Fitting a nanobody to a charged patch on a bacterial cupin domain

How does a small protein hold on to a surface where acids and bases lie side by side? A positive side chain that finds a partner there may also find a rival a few atoms away, and the stretches between the charges offer only glycines, backbone and a few greasy side chains. That is the problem posed by one face of a cupin type-2 domain-containing protein from Bacteria, a member of a family known for its compact β-barrel fold. The binder is a nanobody, a single antibody domain that reaches its target mainly through three loops, CDR1, CDR2 and CDR3. Nothing described here has been made or tested in a laboratory: the structures are models, and the effects on binding are predictions too.

Target sequence: MERRIEAVGRYELLQDYSGAQMSIRILRLRGGEESVQRHVHNRSAQVYVALVGRLLVERDGEETIIEPYETAEVPPGTVHGARPLDEEAIVANISVPPLAPDDQIPASRLESANWG
Starting nanobody sequence: QVQLQESGGGLVQAGGSLRLSCTASGRTSSIGSMGWFRQAPGKDREFVAAISWDGGSTDNAGSVKGRFTISRDNAKNTVYLQMNSLKPEDTAVYYCAALLFGWVRDYPGEAYWGQGTQVTVSS

Backbone model:
Amino acid sequence: MERRIEAVGRYELLQDYSGAQMSIRILRLRGGEESVQRHVHNRSAQVYVALVGRLLVERDGEETIIEPYETAEVPPGTVHGARPLDEEAIVANISVPPLAPDDQIPASRLESANWG
Amino acid sequence: QVQLQESGGGLVQAGGSLRLSCTASGRTSSIGSMGWFRQAPGKDREFVAAISWDGGSTDNAGSVKGRFTISRDNAKNTVYLQMNSLKPEDTAVYYCAALLFGWVRDYPGEAYWGQGTQVTVSS
């Protein structure tokens, strides 16, 4: 079965490498419409490395802006999301161990809305 | 946590215009897109229009294209829906939505929602 990482958001996948020890995905996110939706990985730790543009990264409610060549670490179990702050962002997403197909879990809850 | 407050609804004759406003408060720096949905009595909530945080991308439902215009004032954390050439079928409760990460049309279940504002178009 071809391994597919379930998409959590809209972005362009420039690289999708998976080795024995780690996986590397390189994402292009265009401003406005594209982002990584809030989700969690229970097994893999991830590091986001900004390559082009600024990226807003949220981790368990804490916002950080990373500029090119800066990093944001996402431990297992951390609910996180990301979006560009400029016209585009290119980011490397490194997962250790390699990101499993079933280890991309969308955020399970948002605050209640009155319309239910 | 994001709170949304709609205003500008009301009663208008067919062919008329209204401008809806939605002001966001709370954790607004993370908002990636905002939009409008509407729900007429006995019908499902439907998408109306969306705009990105920088205003560079907009989208409109086919039924309102050319008549409704969405715009954003980031300094006021406010999104507007200019509704022209209103028809009786535009009668609905209009809801503002905000999404922290992504396009609000694509992921409405992940969005924050306002309480809604009633728009009634008489023939």

Residues are numbered sequentially along each chain, not by an antibody scheme. The target's site combines strands and loops. Its acids include Glu33, Glu58, Glu63, Asp86 and Glu87; its bases include Arg10, Arg38 and Arg83. In the starting model, the binder's Arg27 in CDR1 forms salt bridges with Glu58 and Glu63. In CDR3, the binder's Phe101 lies among Arg38, Glu58, Gly81, Ala82 and Arg83, while its Asp106 pairs with Arg10. CDR2 touches the target more lightly, near Gly32 and Glu33. Each design below changes the working design, meaning the best one so far.

The first design makes the swap I31L in CDR1. It is predicted to be tolerated, with binding about as likely as before, so the working design stays as it was. Ile31 offers a backbone hydrogen bond to the target's Arg83; Leu31 makes only slight contact there, while the binder's Glu110 gains a hydrogen bond to Gln37. The two side chains are similarly greasy and similar in size, which probably explains the small effect.

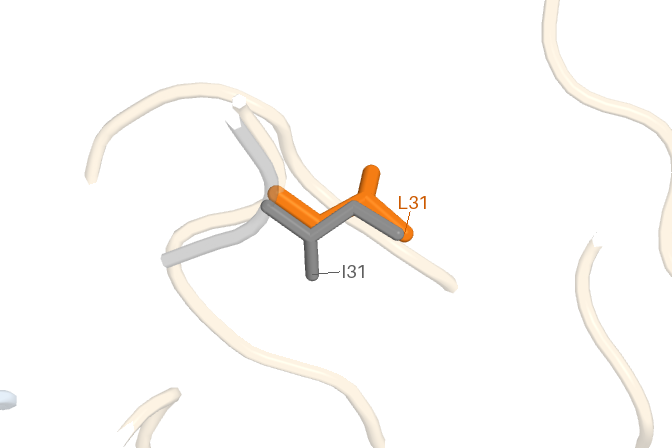
I31L, with the old side chain in gray and the new one in orange; target residues are blue in these close-ups, but none is close enough to be drawn here. These views use one predicted model apiece and draw its polar contacts as dashes; a bond that most other predictions lack is treated as absent in the text.

Next comes W53F in CDR2. The model sees no real difference in binding, and the swap is not carried forward. Neither Trp53 nor Phe53 has a steady contact with the target, so exchanging one aromatic ring for a smaller one probably has little to disturb. The backbone hydrogen bond from Ile31 to Arg83 is lost, apparently at little cost.

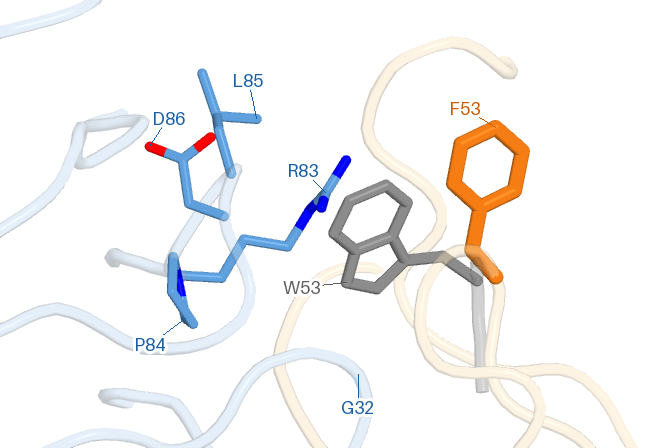
W53F, drawn with the target's Gly32, Arg83, Pro84, Leu85 and Asp86.

Another CDR2 design carries S57G. It is less likely to bind, by the model, and the working design is kept. Ser57 rests against the target's Glu33, whereas the model cannot place Gly57 with confidence. Glycine has no side chain with which to meet Glu33, and that may be the loss.

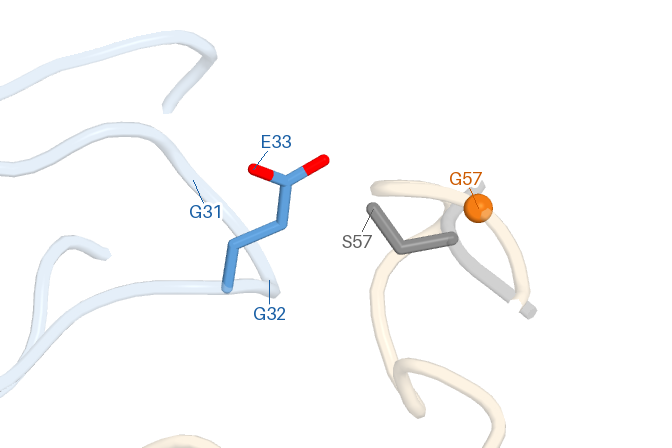
S57G, drawn with the target's Gly31, Gly32 and Glu33.

D54E lengthens an acidic side chain in CDR2 without changing its charge. The swap is predicted to be damaging and is dropped. Asp54 just grazes the target's Gly32, and no reliable placement emerges for Glu54. With Glu33, Asp86 and Glu87 all in this part of the target, a longer negative side chain probably has little to gain.

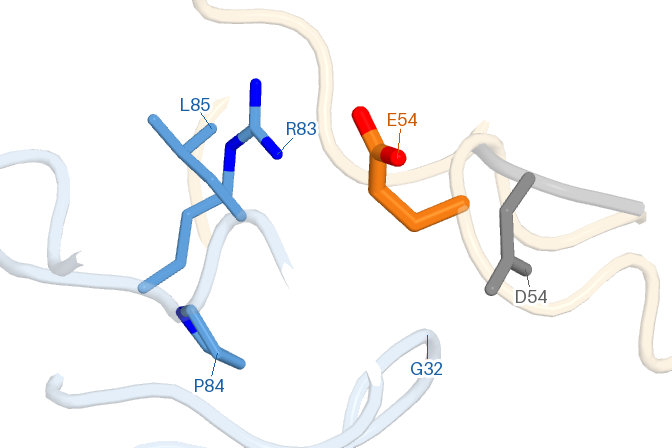
D54E, drawn with the target's Gly32, Arg83, Pro84 and Leu85.

In CDR3, the next design has L100I. This one is more likely to bind, by the model, and becomes the working design. Leu100 makes only slight contact with the target's Glu58 and Arg83; Ile100 gives a backbone hydrogen bond to Arg83. Nearby, Phe101 now also lies against Gln37, and Gly102 adds a backbone hydrogen bond to Gln37. Arg27 gives up its hydrogen bond to the backbone of Gly61 but presses against Glu63. The change in side-chain shape may help the loop settle, though the contacts cannot prove it.

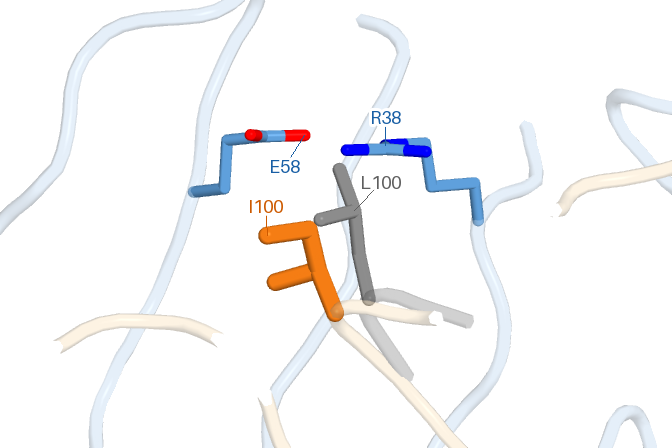
L100I, drawn with the target's Arg38 and Glu58.

S30K puts a long, positive side chain into CDR1. The result is predicted to be damaging, and Ser30 stays. Ser30 hydrogen-bonds to the target's Glu63 through its side chain and to Arg83 through its backbone. Lys30 keeps the backbone bond but trades the one to Glu63 for contact with Leu56. Arg27 loses its salt bridge with Glu58, although it also moves away from the like-charged Arg38. The lost polar partners plausibly outweigh the gains.

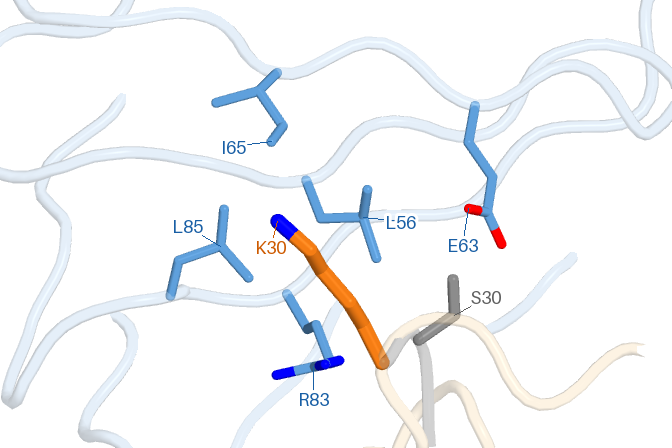
S30K, drawn with the target's Leu56, Glu63, Ile65, Arg83 and Leu85.

The following design returns to CDR3 with I100W. It is much less likely to bind, by the model, and Ile100 remains. The backbone hydrogen bond to Arg83 seen with Ile100 has no dependable counterpart, because the model is unsure where Trp100 goes. The likeliest reason is size: tryptophan is far bulkier than isoleucine.

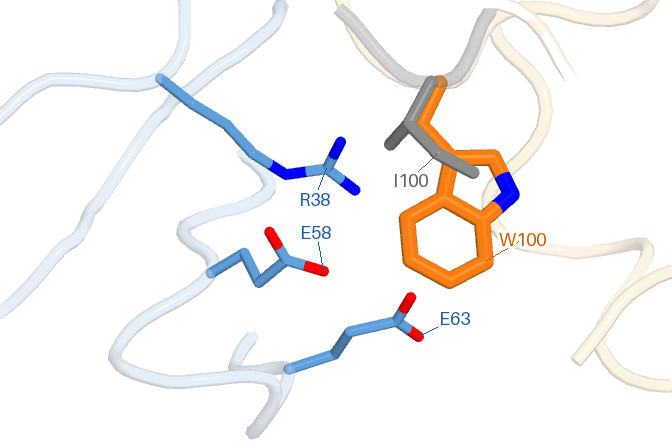
I100W, drawn with the target's Arg38, Glu58 and Glu63.

Two neighbors change together in the next design, I100T and F101Y. The pair is predicted to be strongly damaging and is not kept. Before the swaps, Ile100 and Phe101 give backbone hydrogen bonds to Arg83 and Gln37 respectively, and the ring of Phe101 lies among several target residues, including Arg38, Glu58 and Ala82. Neither replacement is placed with confidence. Both add a hydroxyl group, so extra polarity may be unwelcome here, but the pair does not show which swap does the harm.

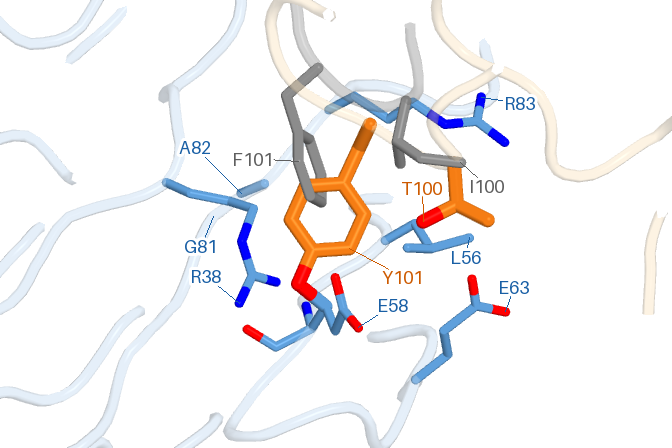
I100T and F101Y, drawn with the target's Arg38, Leu56, Glu58, Glu63, Gly81, Ala82 and Arg83.

Another double change in CDR3 combines G102N with D106Y. By the model, binding becomes much less likely, and the working design is unchanged. Gly102 supplies backbone hydrogen bonds to the target's Ser35 and Gln37, and Asp106 forms a salt bridge with Arg10. The new residues have no trustworthy positions. Tyrosine lacks the negative charge that Arg10 was paired with, which may account for part of the loss; the share due to each swap is unknown.

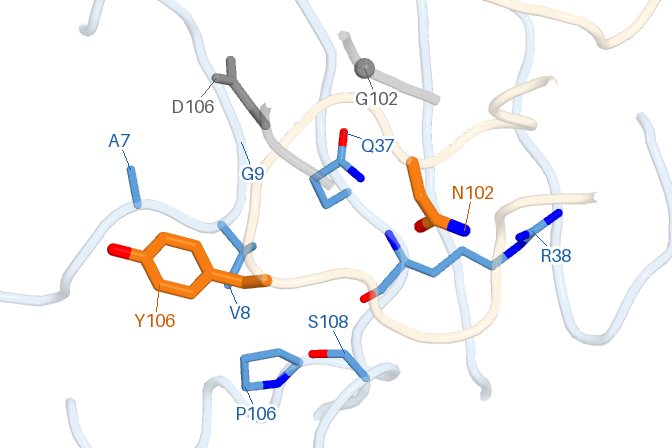
G102N and D106Y, with the variant laid onto the earlier design's pose and the target's Ala7, Val8, Gly9, Gln37, Arg38, Pro106 and Ser108 drawn.

Y107S replaces a large aromatic side chain with a small polar one. It is predicted to be damaging, and Tyr107 stays. Tyr107 lies against the target's Gln37; Ser107 hydrogen-bonds to that same residue instead. Around it, Phe101 and Gly102 lose their contacts with Gln37, while Trp53 reaches Asp86. The lost aromatic surface is a likely cause.

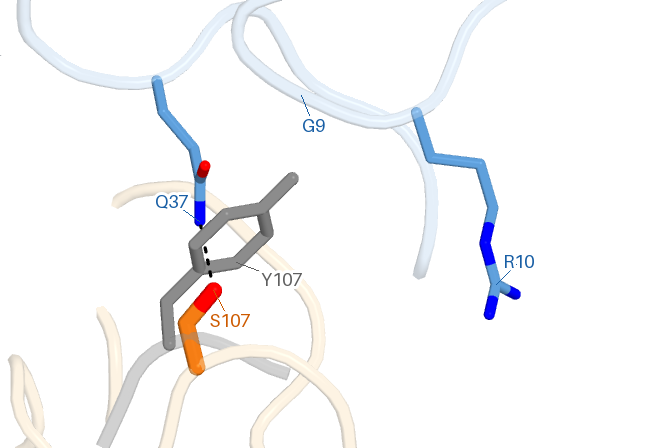
Y107S, drawn with the target's Gly9, Arg10 and Gln37.

Position 102 is now changed alone, by G102T. The model strongly disfavors it, so Gly102 is retained. Glycine's backbone hydrogen bonds to Ser35 and Gln37 give way to an uncertain placement. Threonine adds a side chain where there was none, and there may be no room for it.

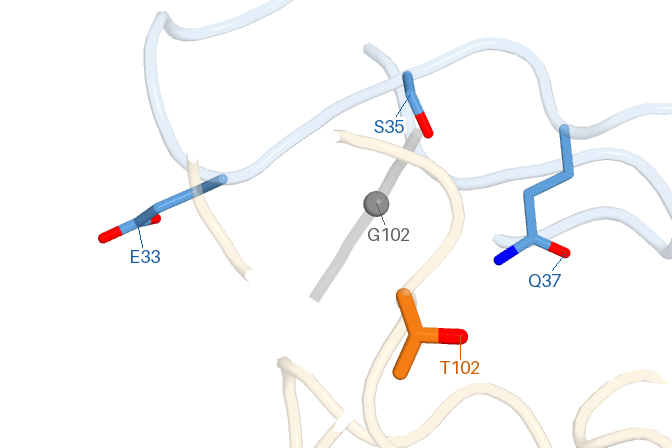
G102T, drawn with the target's Glu33, Ser35 and Gln37.

D106N keeps the side chain almost the same size but removes its charge. The design is much less likely to bind, by the model, and is set aside. Asp106 pairs with the target's Arg10, and Asn106 cannot form that salt bridge; the model finds no confident position for it. Since size hardly changes, the missing charge is the natural suspect.

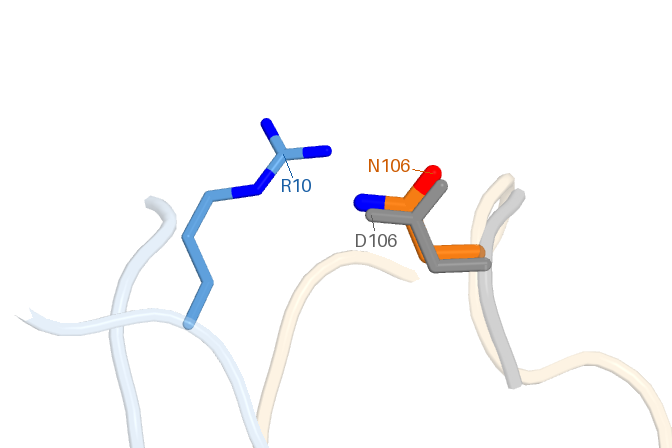
D106N, drawn with the target's Arg10.

Farther along CDR3, E110H is tried. Its predicted effect is strongly damaging, and Glu110 is kept. Glu110 hydrogen-bonds to the target's Gln37, while His110 has no clear placement. The swap also removes a negative charge, but the contacts do not show why the loss should be so large.

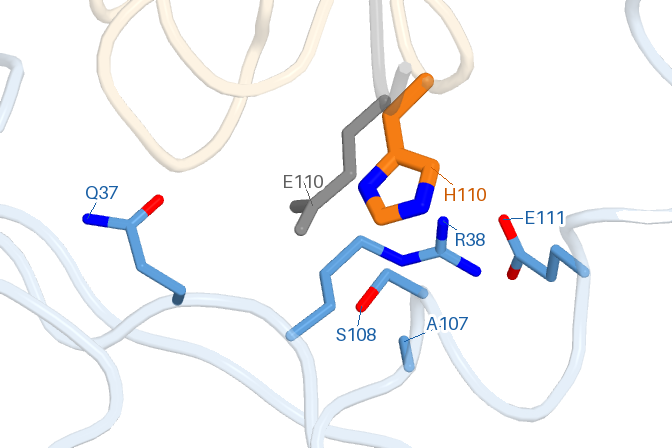
E110H, drawn with the target's Gln37, Arg38, Ala107, Ser108 and Glu111.

F101G strips the side chain from position 101. The model predicts a severe loss of binding, and Phe101 stays in place. Phe101 covers the target's Gln37, Arg38, Glu58, Gly81, Ala82 and Arg83. Glycine has no ring to cover any of them, which is probably the main reason; its own position is left unresolved.

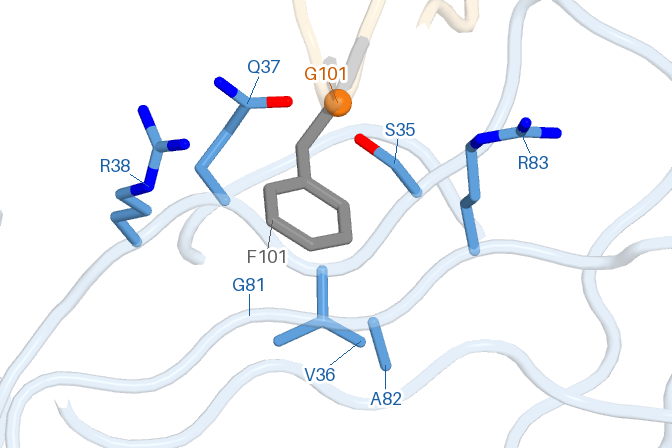
F101G, with the variant laid onto the earlier design's pose and the target's Ser35, Val36, Gln37, Arg38, Gly81, Ala82 and Arg83 drawn.

In CDR1, S29K and I31F are made together. The pair is predicted to be advantageous and enters the working design. Ser29 offers only a backbone hydrogen bond to Arg83; Lys29 forms a salt bridge with Glu63 and lies along Leu56 and Ile65. Phe31 makes only slight contact with Arg83. Arg27 loses its salt bridge with Glu58 and comes near the like-charged Arg83. The gain may well come from lysine's charge meeting Glu63, but the swaps are not separated.

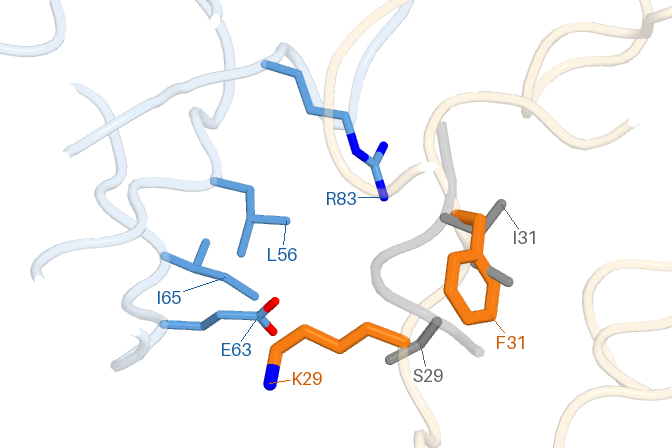
S29K and I31F, drawn with the target's Leu56, Glu63, Ile65 and Arg83.

D54I exchanges an acid in CDR2 for a greasy, branched side chain. The design is more likely to bind, by the model, and is carried forward. Asp54 has no steady contact here, whereas Ile54 nestles against the target's Gly31, Gly32, Leu85, Asp86 and Glu87 and shares a backbone-to-backbone hydrogen bond with Gly32. Ser52 gains hydrogen bonds to the backbone of Gly32 and to Glu33, while Trp53 lets go of Leu85 and Asp86. Removing a negative charge near acids and adding greasy surface both plausibly help.

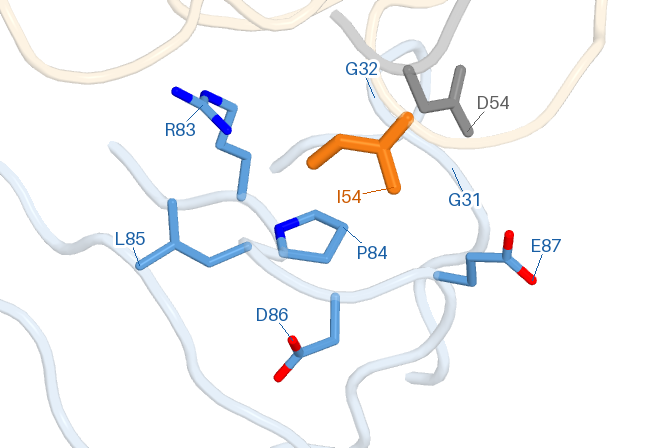
D54I, drawn with the target's Gly31, Gly32, Arg83, Pro84, Leu85, Asp86 and Glu87.

The next design pairs R27H in CDR1 with Y107N in CDR3. It is less likely to bind, by the model, and is not adopted. Arg27 has a salt bridge with Glu63; His27 has no steady contact. Asn107 replaces tyrosine's contact with Gln37 by a hydrogen bond. Lys29 also loses its salt bridge with Glu63, despite new contacts from Phe31 to Arg83 and from Phe101 to Leu56. Weaker pairing with Glu63 may contribute, but the two swaps cannot be told apart.

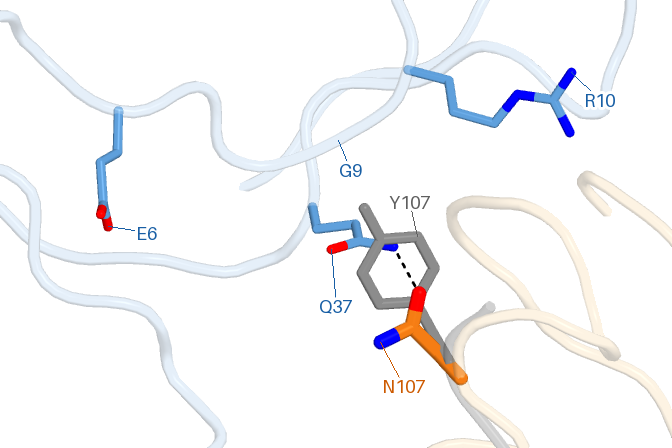
Y107N, drawn with the target's Glu6, Gly9, Arg10 and Gln37.

I100P brings another change at position 100. It is predicted to be strongly damaging, and Ile100 stays. Pro100 keeps the backbone hydrogen bond to Arg83 and even touches Arg38, yet Arg27 loses its salt bridge with Glu63 and Lys29 its contact with Leu56. Proline's rigidity may disturb the loop, but the contacts only partly explain so large a drop.

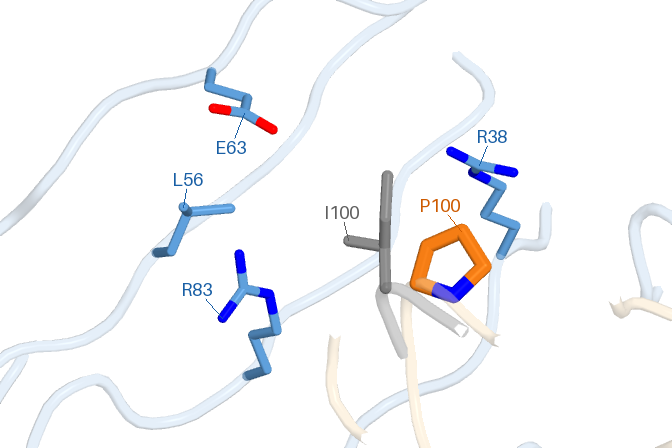
I100P, drawn with the target's Arg38, Leu56, Glu63 and Arg83.

The overall best is therefore the design carrying S29K, I31F, D54I and L100I. It is predicted to be far more likely to bind than the starting nanobody, although the model is only moderately confident of its interface.

Final nanobody sequence: QVQLQESGGGLVQAGGSLRLSCTASGRTKSFGSMGWFRQAPGKDREFVAAISWIGGSTDNAGSVKGRFTISRDNAKNTVYLQMNSLKPEDTAVYYCAALIFGWVRDYPGEAYWGQGTQVTVSS

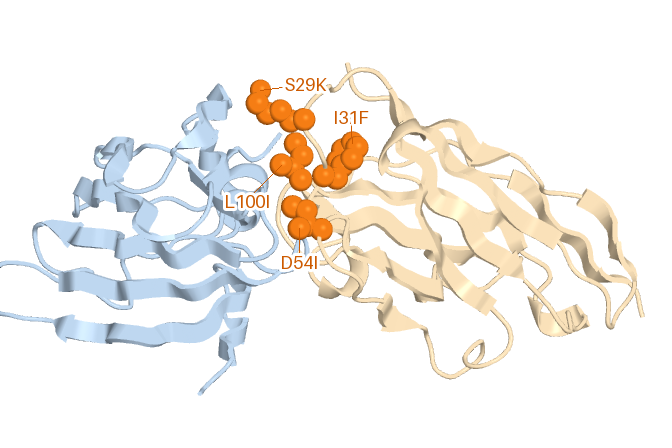
The whole final complex, with the target pale blue, the binder pale orange, and the side chains that differ from the start shown as orange spheres.

What does this target want from a binder? The predictions favor a CDR3 that changes little. Position 106 needs a negative charge to face the target's Arg10, since even the closely matched asparagine is strongly disfavored. Position 101 needs a large aromatic side chain; tyrosine was tried only alongside I100T, so it remains an open question. Position 102 favors glycine, position 107 tyrosine and position 110 glutamate. At position 100, isoleucine is preferred to leucine, and both tryptophan and proline are best avoided.

In CDR1, the predictions favor positive charge directed at Glu63, from Arg27 and Lys29. The support is indirect, because S29K was tested with I31F and R27H with Y107N. Placement matters as well: lysine at position 30 is disfavored, so a small serine suits that spot better. Position 31 tolerates leucine, and the separate value of phenylalanine there is unknown.

In CDR2, position 54 favors greasy isoleucine over either acid, beside a target loop that carries acids of its own. Serine at position 57 is preferred to glycine, while position 53 accepts either tryptophan or phenylalanine. Overall, the predictions favor placing opposite charges together, covering the greasy and backbone surfaces between them, and avoiding bulk, rigidity or lost charge in the CDR3 loop.